# Shaping a helical minibinder against a ThiS family protein

The target is a ThiS family protein from Chloroflexota, or possibly one domain of it. Its binding site combines short helices carrying aromatic and charged side chains, neighboring loops, and a partly hydrophobic C-terminal tail.

Target sequence: MSVKVNVHYFLPHLTRDQDIVEVYGNTVDECLEQFISEYPKAREWLFREDGNLSNLVDVRVNLESSEPEGLAKPVKDGDEILLVMMISGG

Starting minibinder, 64 residues: SILANMIELYNLIEKEINDMKEEYEDPEEFKKEAKEFLEYLIKMIKEQGHEEFAKKVEDLKKSL

Computed backbone of the complex, before any changes:
């Protein structure tokens, strides 16, 4: 079916307060790119200019860290990608 | 670093406020929406323990 992208702990403003957006993809990266295709302003919040994930966001899949795979982490139907704002990261 | 993240976040916030200012024709609607956006971020910044940075964002909100 689909993968859920949850922005509740990141920035619901990007989705006009819709906490969960359903997307399709086989990796975190594919899901986030489909999310950005629907909400283009999200790109500058999620990605640096070099194409790497922003340090301002922590990405969890079913509440577990996406590291070390990061954007390449596989996802399947019914998974939830949780985006969390990370001010203290570094 | 934490400082680099705060600078990046502040720059993104300012850009979003400027974008919102251009999106809304009614200045009072712009101010309402911008303040709600900033209040959400201030809450999140405080929850992560960054009171001084939260004050900086509060000052931005007051300047609207």
């Amino acid at each position: 079916m689909s993968v859920k992208v949850n922005v509740h702990y990141f920035l619901p403003h990007l989705t006009r307060d819709q906490d969960i957006v359903e997307v399709y993809g086989n990796t975190v990266d594919e899901c986030l790119e489909q999310f950005i295709s629907e909400y283009p302003k999200a790109r500058e919040w999620l990605f640096r200019e070099d194409g790497n994930l922003s340090n301002l966001v922590d990405v969890r899949v079913n509440l577990e860290s996406s590291e070390p795979e990061g954007l390449a982490k596989p996802v399947k139907d019914g998974d939830e990608i949780l985006l969390v704002m990370m001010i203290s990261g570094g | 670093s934490i400082l680099a993240n705060m600078i990046e976040l502040y720059n993104l916030i300012e850009k979003e406020i400027n974008d919102m200012k251009e999106e809304y024709e009614d200045p009072e609607e712009f101010k309402k929406e911008a303040k709600e956006f900033l209040e959400y971020l201030i809450k999140m910044i405080k929850e992560q323990g960054h009171e001084e940075f939260a004050k900086k964002v509060e000052d931005l909100k007051k300047s609207l």

The binder's first helix runs past target Leu56, Trp45, Glu44 and Lys41. Its second helix meets the target stretch from His8 to His13, and both helices reach the target's tail around Ile87.

Every structure and binding effect here is computed rather than measured. Each design makes one or two replacements in the binder and is compared with the parent sequence, meaning the best design so far.

## The target's tail and the surface around its Trp45

What happens with Glu23→Asn and Gln48→Asp? The design ranks lower than the parent sequence. Binder Glu23 forms a salt bridge with target Lys41, which neutral Asn cannot replace. Binder Gln48 hydrogen-bonds to the backbone of target Met85 and Ile87, whereas the shorter Asp only grazes the tail. Contacts with target His13 also disappear, so several losses could contribute.

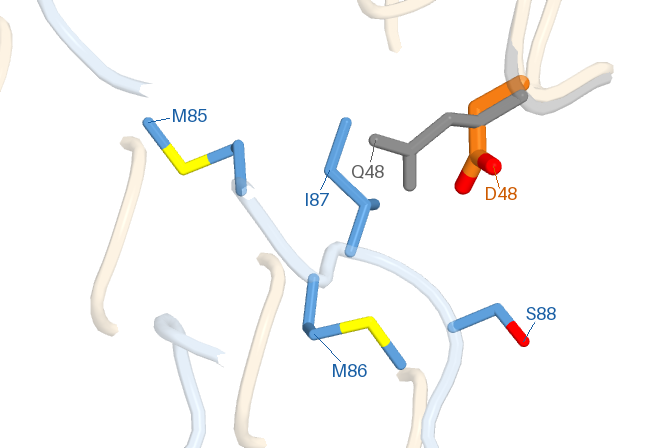
Gln48→Asp beside target Met85, Ile87 and Ser88, with the old side chain in gray, the new one in orange and target residues in blue. In every panel, a dashed line is a polar contact in that particular model; the text goes by what most predictions agree on, which may be fewer bonds.

How do Leu12→Met and His50→Gly fare together? They are predicted to impair binding. Met keeps leucine's contacts with target Glu44 and Trp45, but Gly has no side chain to take over histidine's packing against target Ile87. Binder Asn5 also loses its hold on target Leu56 and Ile87, which suggests a loosening around the tail.

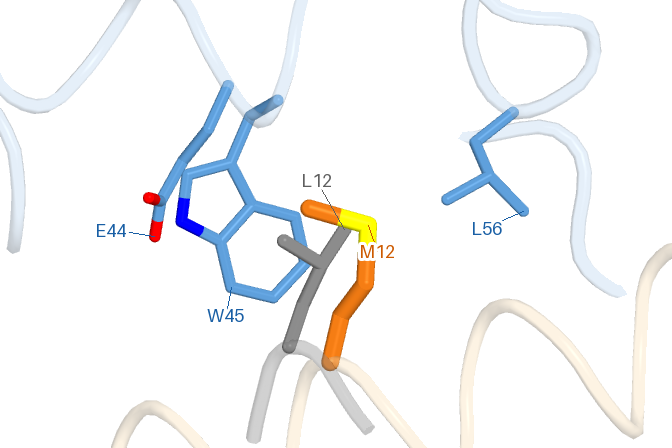
Leu12→Met near target Glu44, Trp45 and Leu56.

Does switching isomers matter, as in Leu12→Ile and Leu41→Ile? This design scores far below the parent sequence. Binder Leu12 rests against target Glu44 and Trp45, and binder Leu41 against target Leu11, but the variant cannot be placed reliably. Isoleucine branches closer to the backbone, which may disturb the helices or their packing.

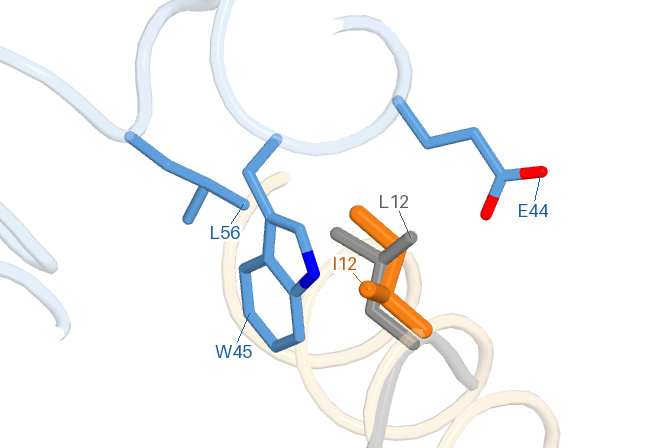
Leu12→Ile with target Glu44, Trp45 and Leu56.

What about Ile13→Pro with Tyr40→Phe? The pair is expected to hurt badly, and no dependable bound arrangement emerges. Binder Ile13 only brushes target Trp45, but proline lacks a backbone NH and probably disrupts the first helix. Binder Tyr40 hydrogen-bonds to the backbone of target His8, so removing its hydroxyl may add to the cost.

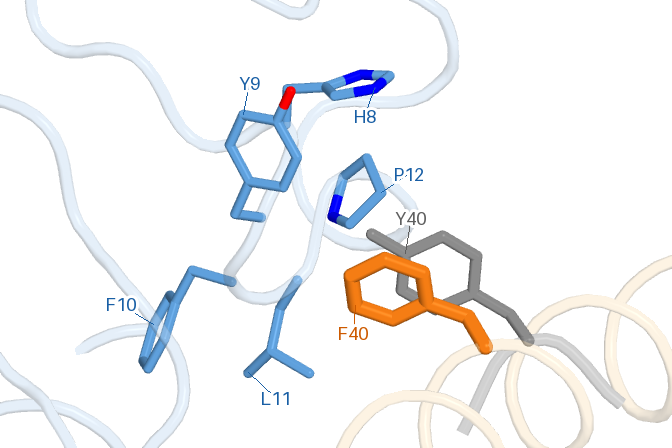
Tyr40→Phe beside the target stretch from His8 to Pro12.

Does Lys15→Arg, one positive charge for another, make a difference? The design ranks about level with the parent sequence, which is kept. Lysine lies against target Glu44 and forms a salt bridge with it, while arginine makes only glancing contact. That particular bridge therefore seems to contribute little.

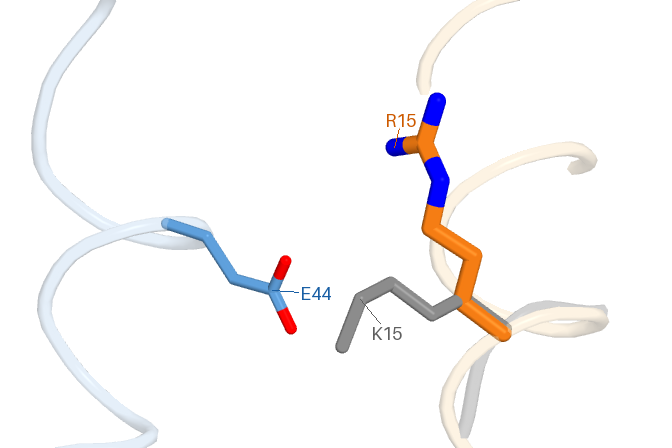
Lys15→Arg opposite target Glu44.

What follows from Met6→Asn and Leu9→Val? Together they are predicted to destabilize the complex. Both original side chains cover target Ile87, and the leucine also reaches target Trp45 and Leu56. Polar Asn hardly meets Ile87, and the shorter Val keeps only Leu56. Binder Phe53 gains contact with target Ile87, apparently too little to restore the hydrophobic cover.

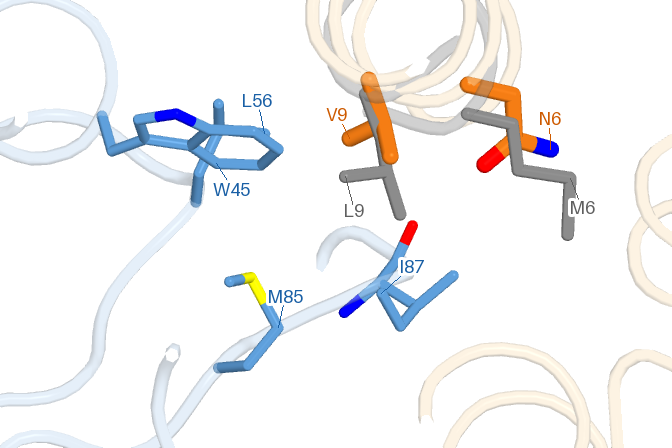
Leu9→Val and Met6→Asn among target Trp45, Leu56, Met85 and Ile87.

## Around target His13 and Lys41

How does the binder respond to Glu16→Pro and Phe37→Leu? It ranks much lower, with no trustworthy placement on the target. In the parent sequence, Glu16 hydrogen-bonds to target His13 and pairs with target Lys41, while Phe37 contacts target Leu11, His13 and Trp45. A proline within the helix and the loss of the aromatic ring are both plausible causes.

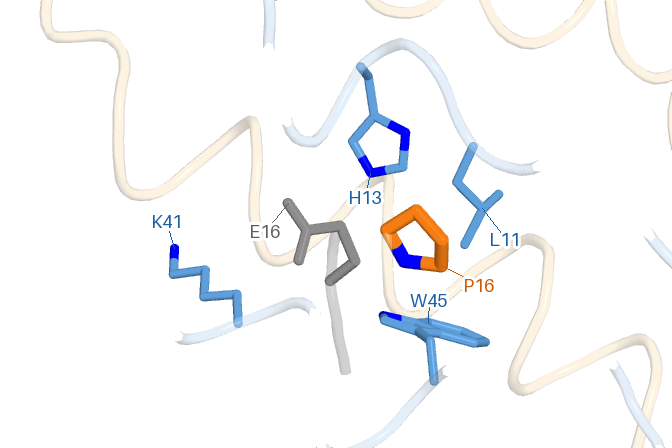
Glu16→Pro near target Leu11, His13, Lys41 and Trp45.

And if the replacements are Glu16→Leu and Ile45→Glu? Binding is predicted to be severely impaired, and the binder's position is uncertain. Leucine cannot make glutamate's polar links to target His13 and Lys41. Meanwhile, a charge arrives where binder Ile45 meets target Ile87, probably a poor match for that nonpolar side chain. The two effects cannot be separated.

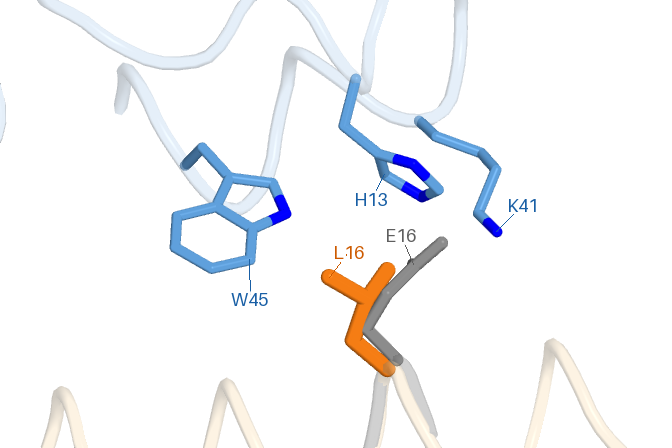
Glu16→Leu laid onto the parent's pose, with target His13, Lys41 and Trp45.

What do Glu8→Lys and Glu16→Trp do? This design scores above the parent sequence and takes its place. Binder position 8 touches target Leu56 before and after its charge reverses. Binder Trp16 gives up a hydrogen bond and a salt bridge but spreads across target His13, Leu14, Lys41 and Trp45. Its broad ring plausibly suits this partly aromatic surface, although neither replacement is tested alone.

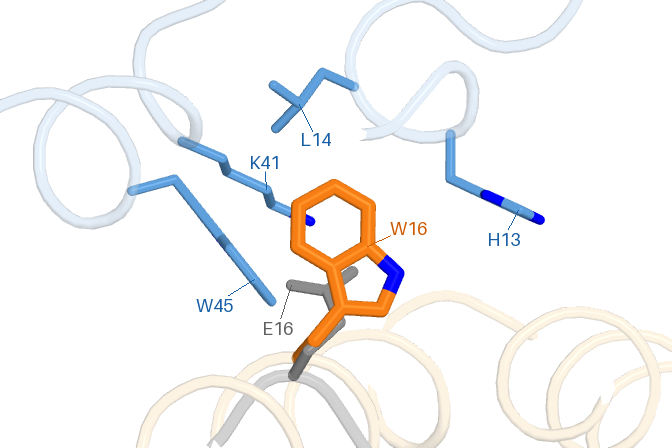
Glu16→Trp among target His13, Leu14, Lys41 and Trp45.

Where does Tyr40→Glu leave the new parent sequence? The replacement is expected to hurt. Tyrosine lies across target Leu11, Pro12 and His13 and hydrogen-bonds to the backbone of target His8. Glutamate retains only the Pro12 contact, and binder Trp16 loses touch with target His13. This spot appears to prefer a large ring to a carboxylate.

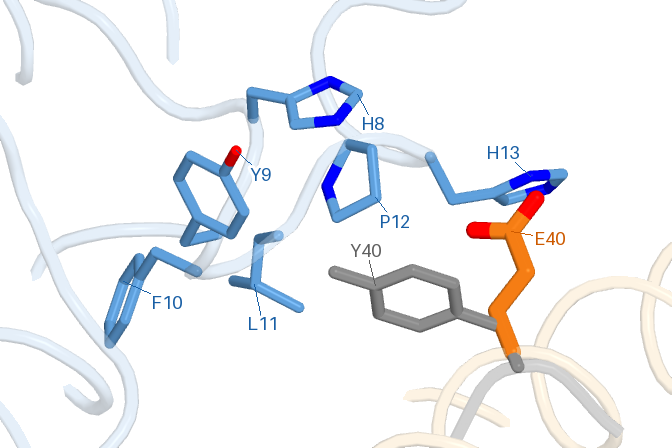
Tyr40→Glu alongside target residues His8 through His13.

What comes of pairing Glu23→Tyr with Gln48→Glu? The design falls far below the parent sequence in rank and yields no reliable complex. Tyrosine removes the charge that pairs with target Lys41. Glutamate resembles glutamine in shape but lacks its amide NH2, so it may be unable to keep the backbone hydrogen bonds to target Met85 and Ile87.

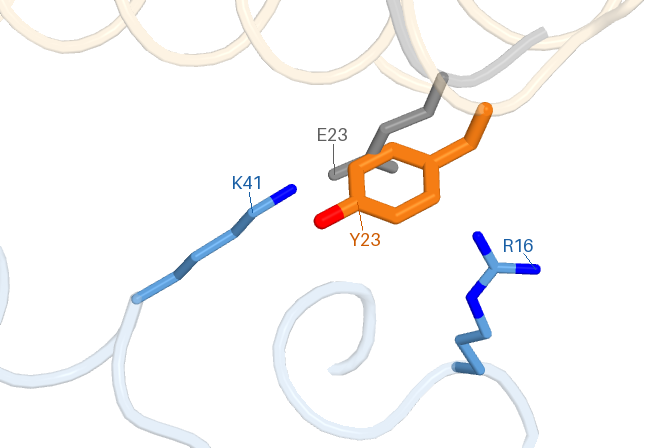
Glu23→Tyr laid onto the parent's pose, near target Arg16 and Lys41.

## The binder's N-terminus against the target's tail

What is the effect of Asn5→Met alone? It is predicted to improve binding and joins the parent sequence. By this stage, binder Asn5 only skims the target, whereas methionine settles against target Asn55, Leu56, Ile87 and Ser88. Its long, flexible side chain probably fills the space between loop and tail. Elsewhere, binder Glu36 gains a hydrogen bond to target His13, and binder Lys8 leaves target Leu56.

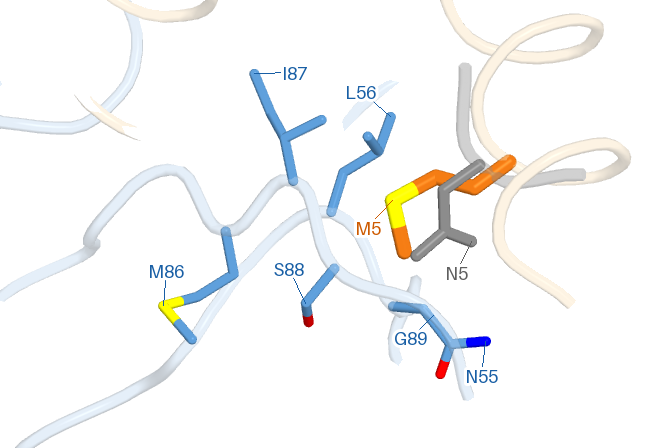
Asn5→Met with target Asn55, Leu56, Ile87 and Ser88.

How does a design with Met5→Leu and His50→Asn compare? It scores below the parent sequence. Leucine holds target Asn55 and Leu56 but misses Ile87 and Ser88. Asparagine preserves histidine's hydrogen bond to the backbone of target Ile87 without packing against that residue. Both replacements thus uncover the same part of the tail, a likely reason for the drop.

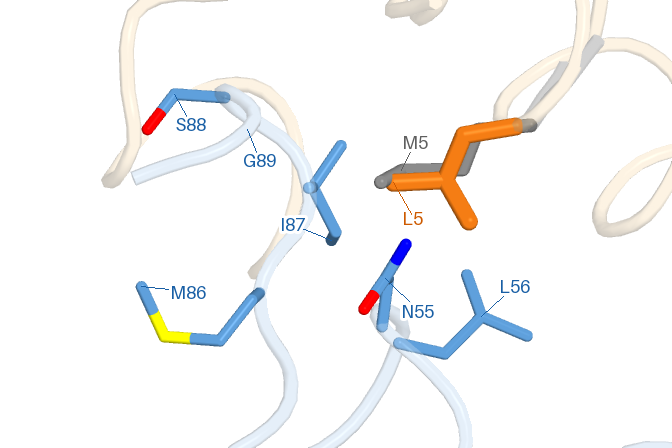
Met5→Leu beside target Asn55, Leu56, Ile87 and Ser88.

What if Ile2→Arg accompanies Met5→Tyr? The complex is predicted to be strongly destabilized. Arginine keeps isoleucine's contact with target Gly89 but drops Ser88. Tyrosine meets target Asn55, Ser88 and Gly89, abandoning the hydrophobic Leu56 and Ile87. That lost nonpolar packing may matter, though the contacts alone do not clearly explain so large a fall.

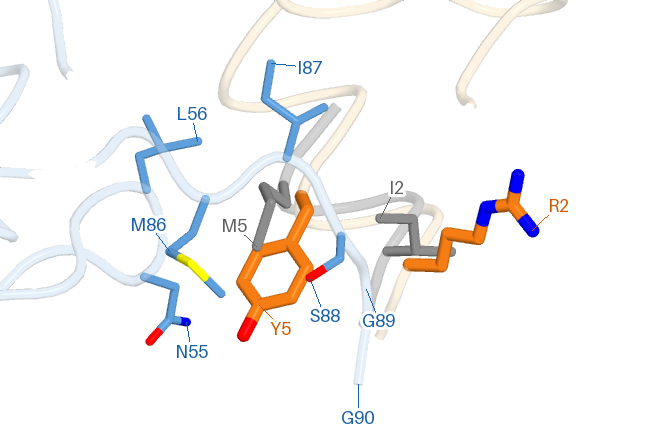
Met5→Tyr and Ile2→Arg near target Asn55, Leu56 and the tail from Met86 to Gly90.

And Ile2→Thr with Met5→Asn? The design scores about the same, so the parent sequence retains Ile2 and Met5. Threonine hydrogen-bonds to target Gly89. Asparagine now touches target Leu56 and Ile87 and bonds to the backbone of target Met86, Ile87 and Gly89. Although some hydrogen bonds vanish elsewhere, this polar pair seems to offer another way of holding the tail.

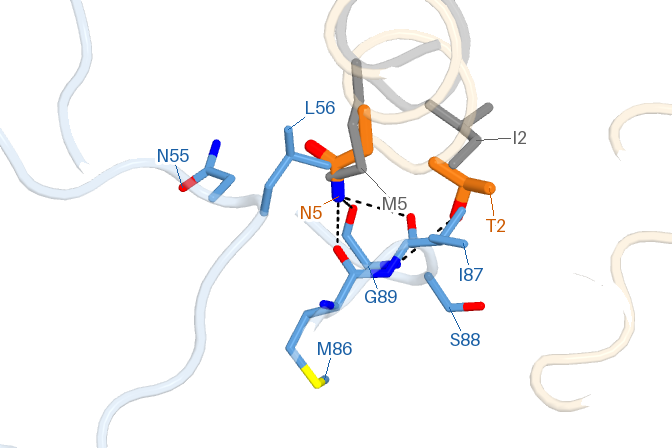
Met5→Asn and Ile2→Thr with target Leu56, Met86, Ile87 and Gly89.

## The middle of the interface

What do Tyr10→Trp and Leu41→Met bring? The design ranks higher, and both replacements enter the parent sequence. Binder Leu41 only brushes target Leu11, Trp45 and Met85, while the unbranched methionine packs against Met85. Binder position 10 makes no lasting target contact with either ring. The new packing is a plausible explanation, but an effect of Trp10 within the binder cannot be excluded.

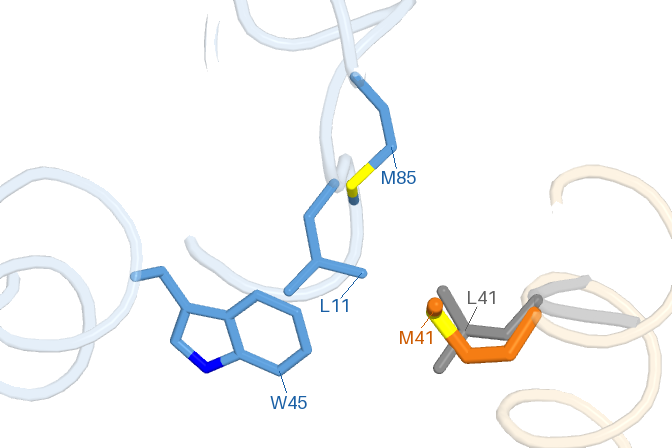
Leu41→Met among target Leu11, Trp45 and Met85.

How do Leu12→Glu and Phe37→Lys play out? They are expected to hurt greatly, leaving no convincing bound structure. Both original side chains lie against target Trp45, and the phenylalanine also covers target Leu11 and His13. Burying charges there is probably costly, and the new glutamate may also repel target Glu44.

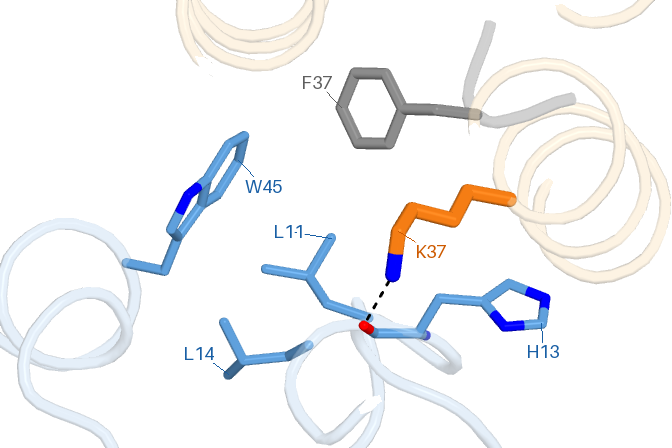
Phe37→Lys near target Leu11, His13, Leu14 and Trp45.

What does Leu12→Lys do by itself? It is predicted to impair binding. Where leucine rests on target Glu44 and Trp45, lysine hydrogen-bonds to the Glu44 backbone and touches target Trp45 and Leu56. A salt bridge appears between binder Glu33 and target Arg16. However, binder Phe37 loses target Trp45, and binder Asp19 approaches the like-charged target Glu44, which may outweigh the gains.

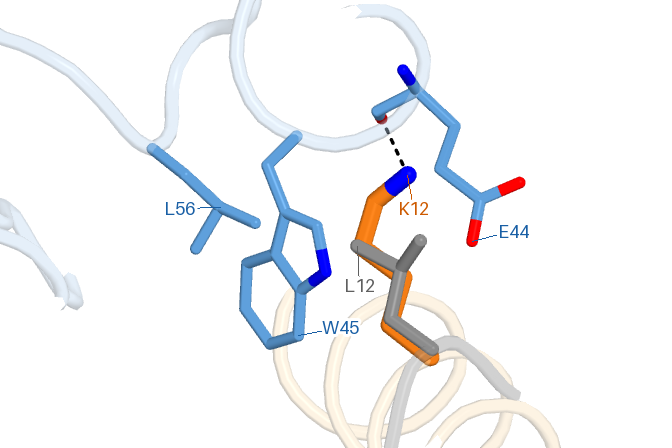
Leu12→Lys beside target Glu44, Trp45 and Leu56.

## The interface as a whole

The best design combines Asn5→Met, Glu8→Lys, Tyr10→Trp, Glu16→Trp and Leu41→Met. It ranks far higher than the starting binder, and its interface is predicted with confidence.

Final sequence: SILAMMIKLWNLIEKWINDMKEEYEDPEEFKKEAKEFLEYMIKMIKEQGHEEFAKKVEDLKKSL

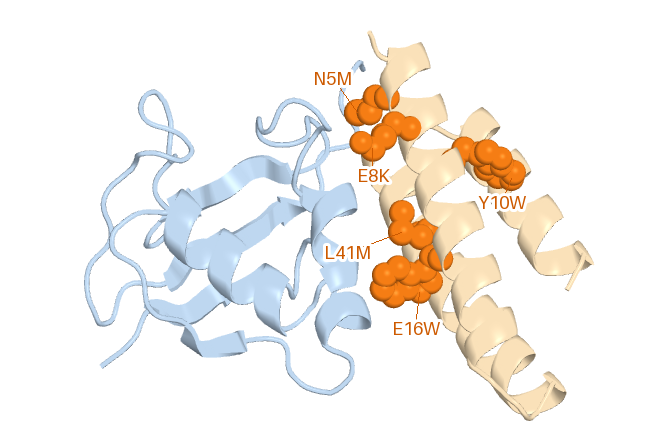
The final complex, with the target in pale blue, the binder in pale orange and side chains that differ from the start as orange spheres.

The predictions favor hydrophobic cover around target Trp45, supplied by binder Leu9, Leu12 and Phe37, with broad rings at binder positions 16 and 40 near target Leu11 and His13. Methionine at binder position 41 appears to suit target Met85, though, like Trp16, it arrives as half of a pair. Binder position 15 accepts either Lys or Arg.

At the target's tail, the predictions favor both packing and backbone hydrogen bonds. Binder Met5, Leu9, Ile45 and His50 surround target Ile87, while binder Gln48 and His50 bond to the tail's backbone. Binder positions 2 and 5 score similarly as nonpolar Ile and Met or as polar Thr and Asn.

The lower-ranking designs, most of which carry two replacements, suggest what to avoid in the binder: proline within the first helix, charges at positions 12, 37, 40 and 45, an acid in place of Gln48, isoleucine at both 12 and 41, and side chains that give up contact with target Ile87.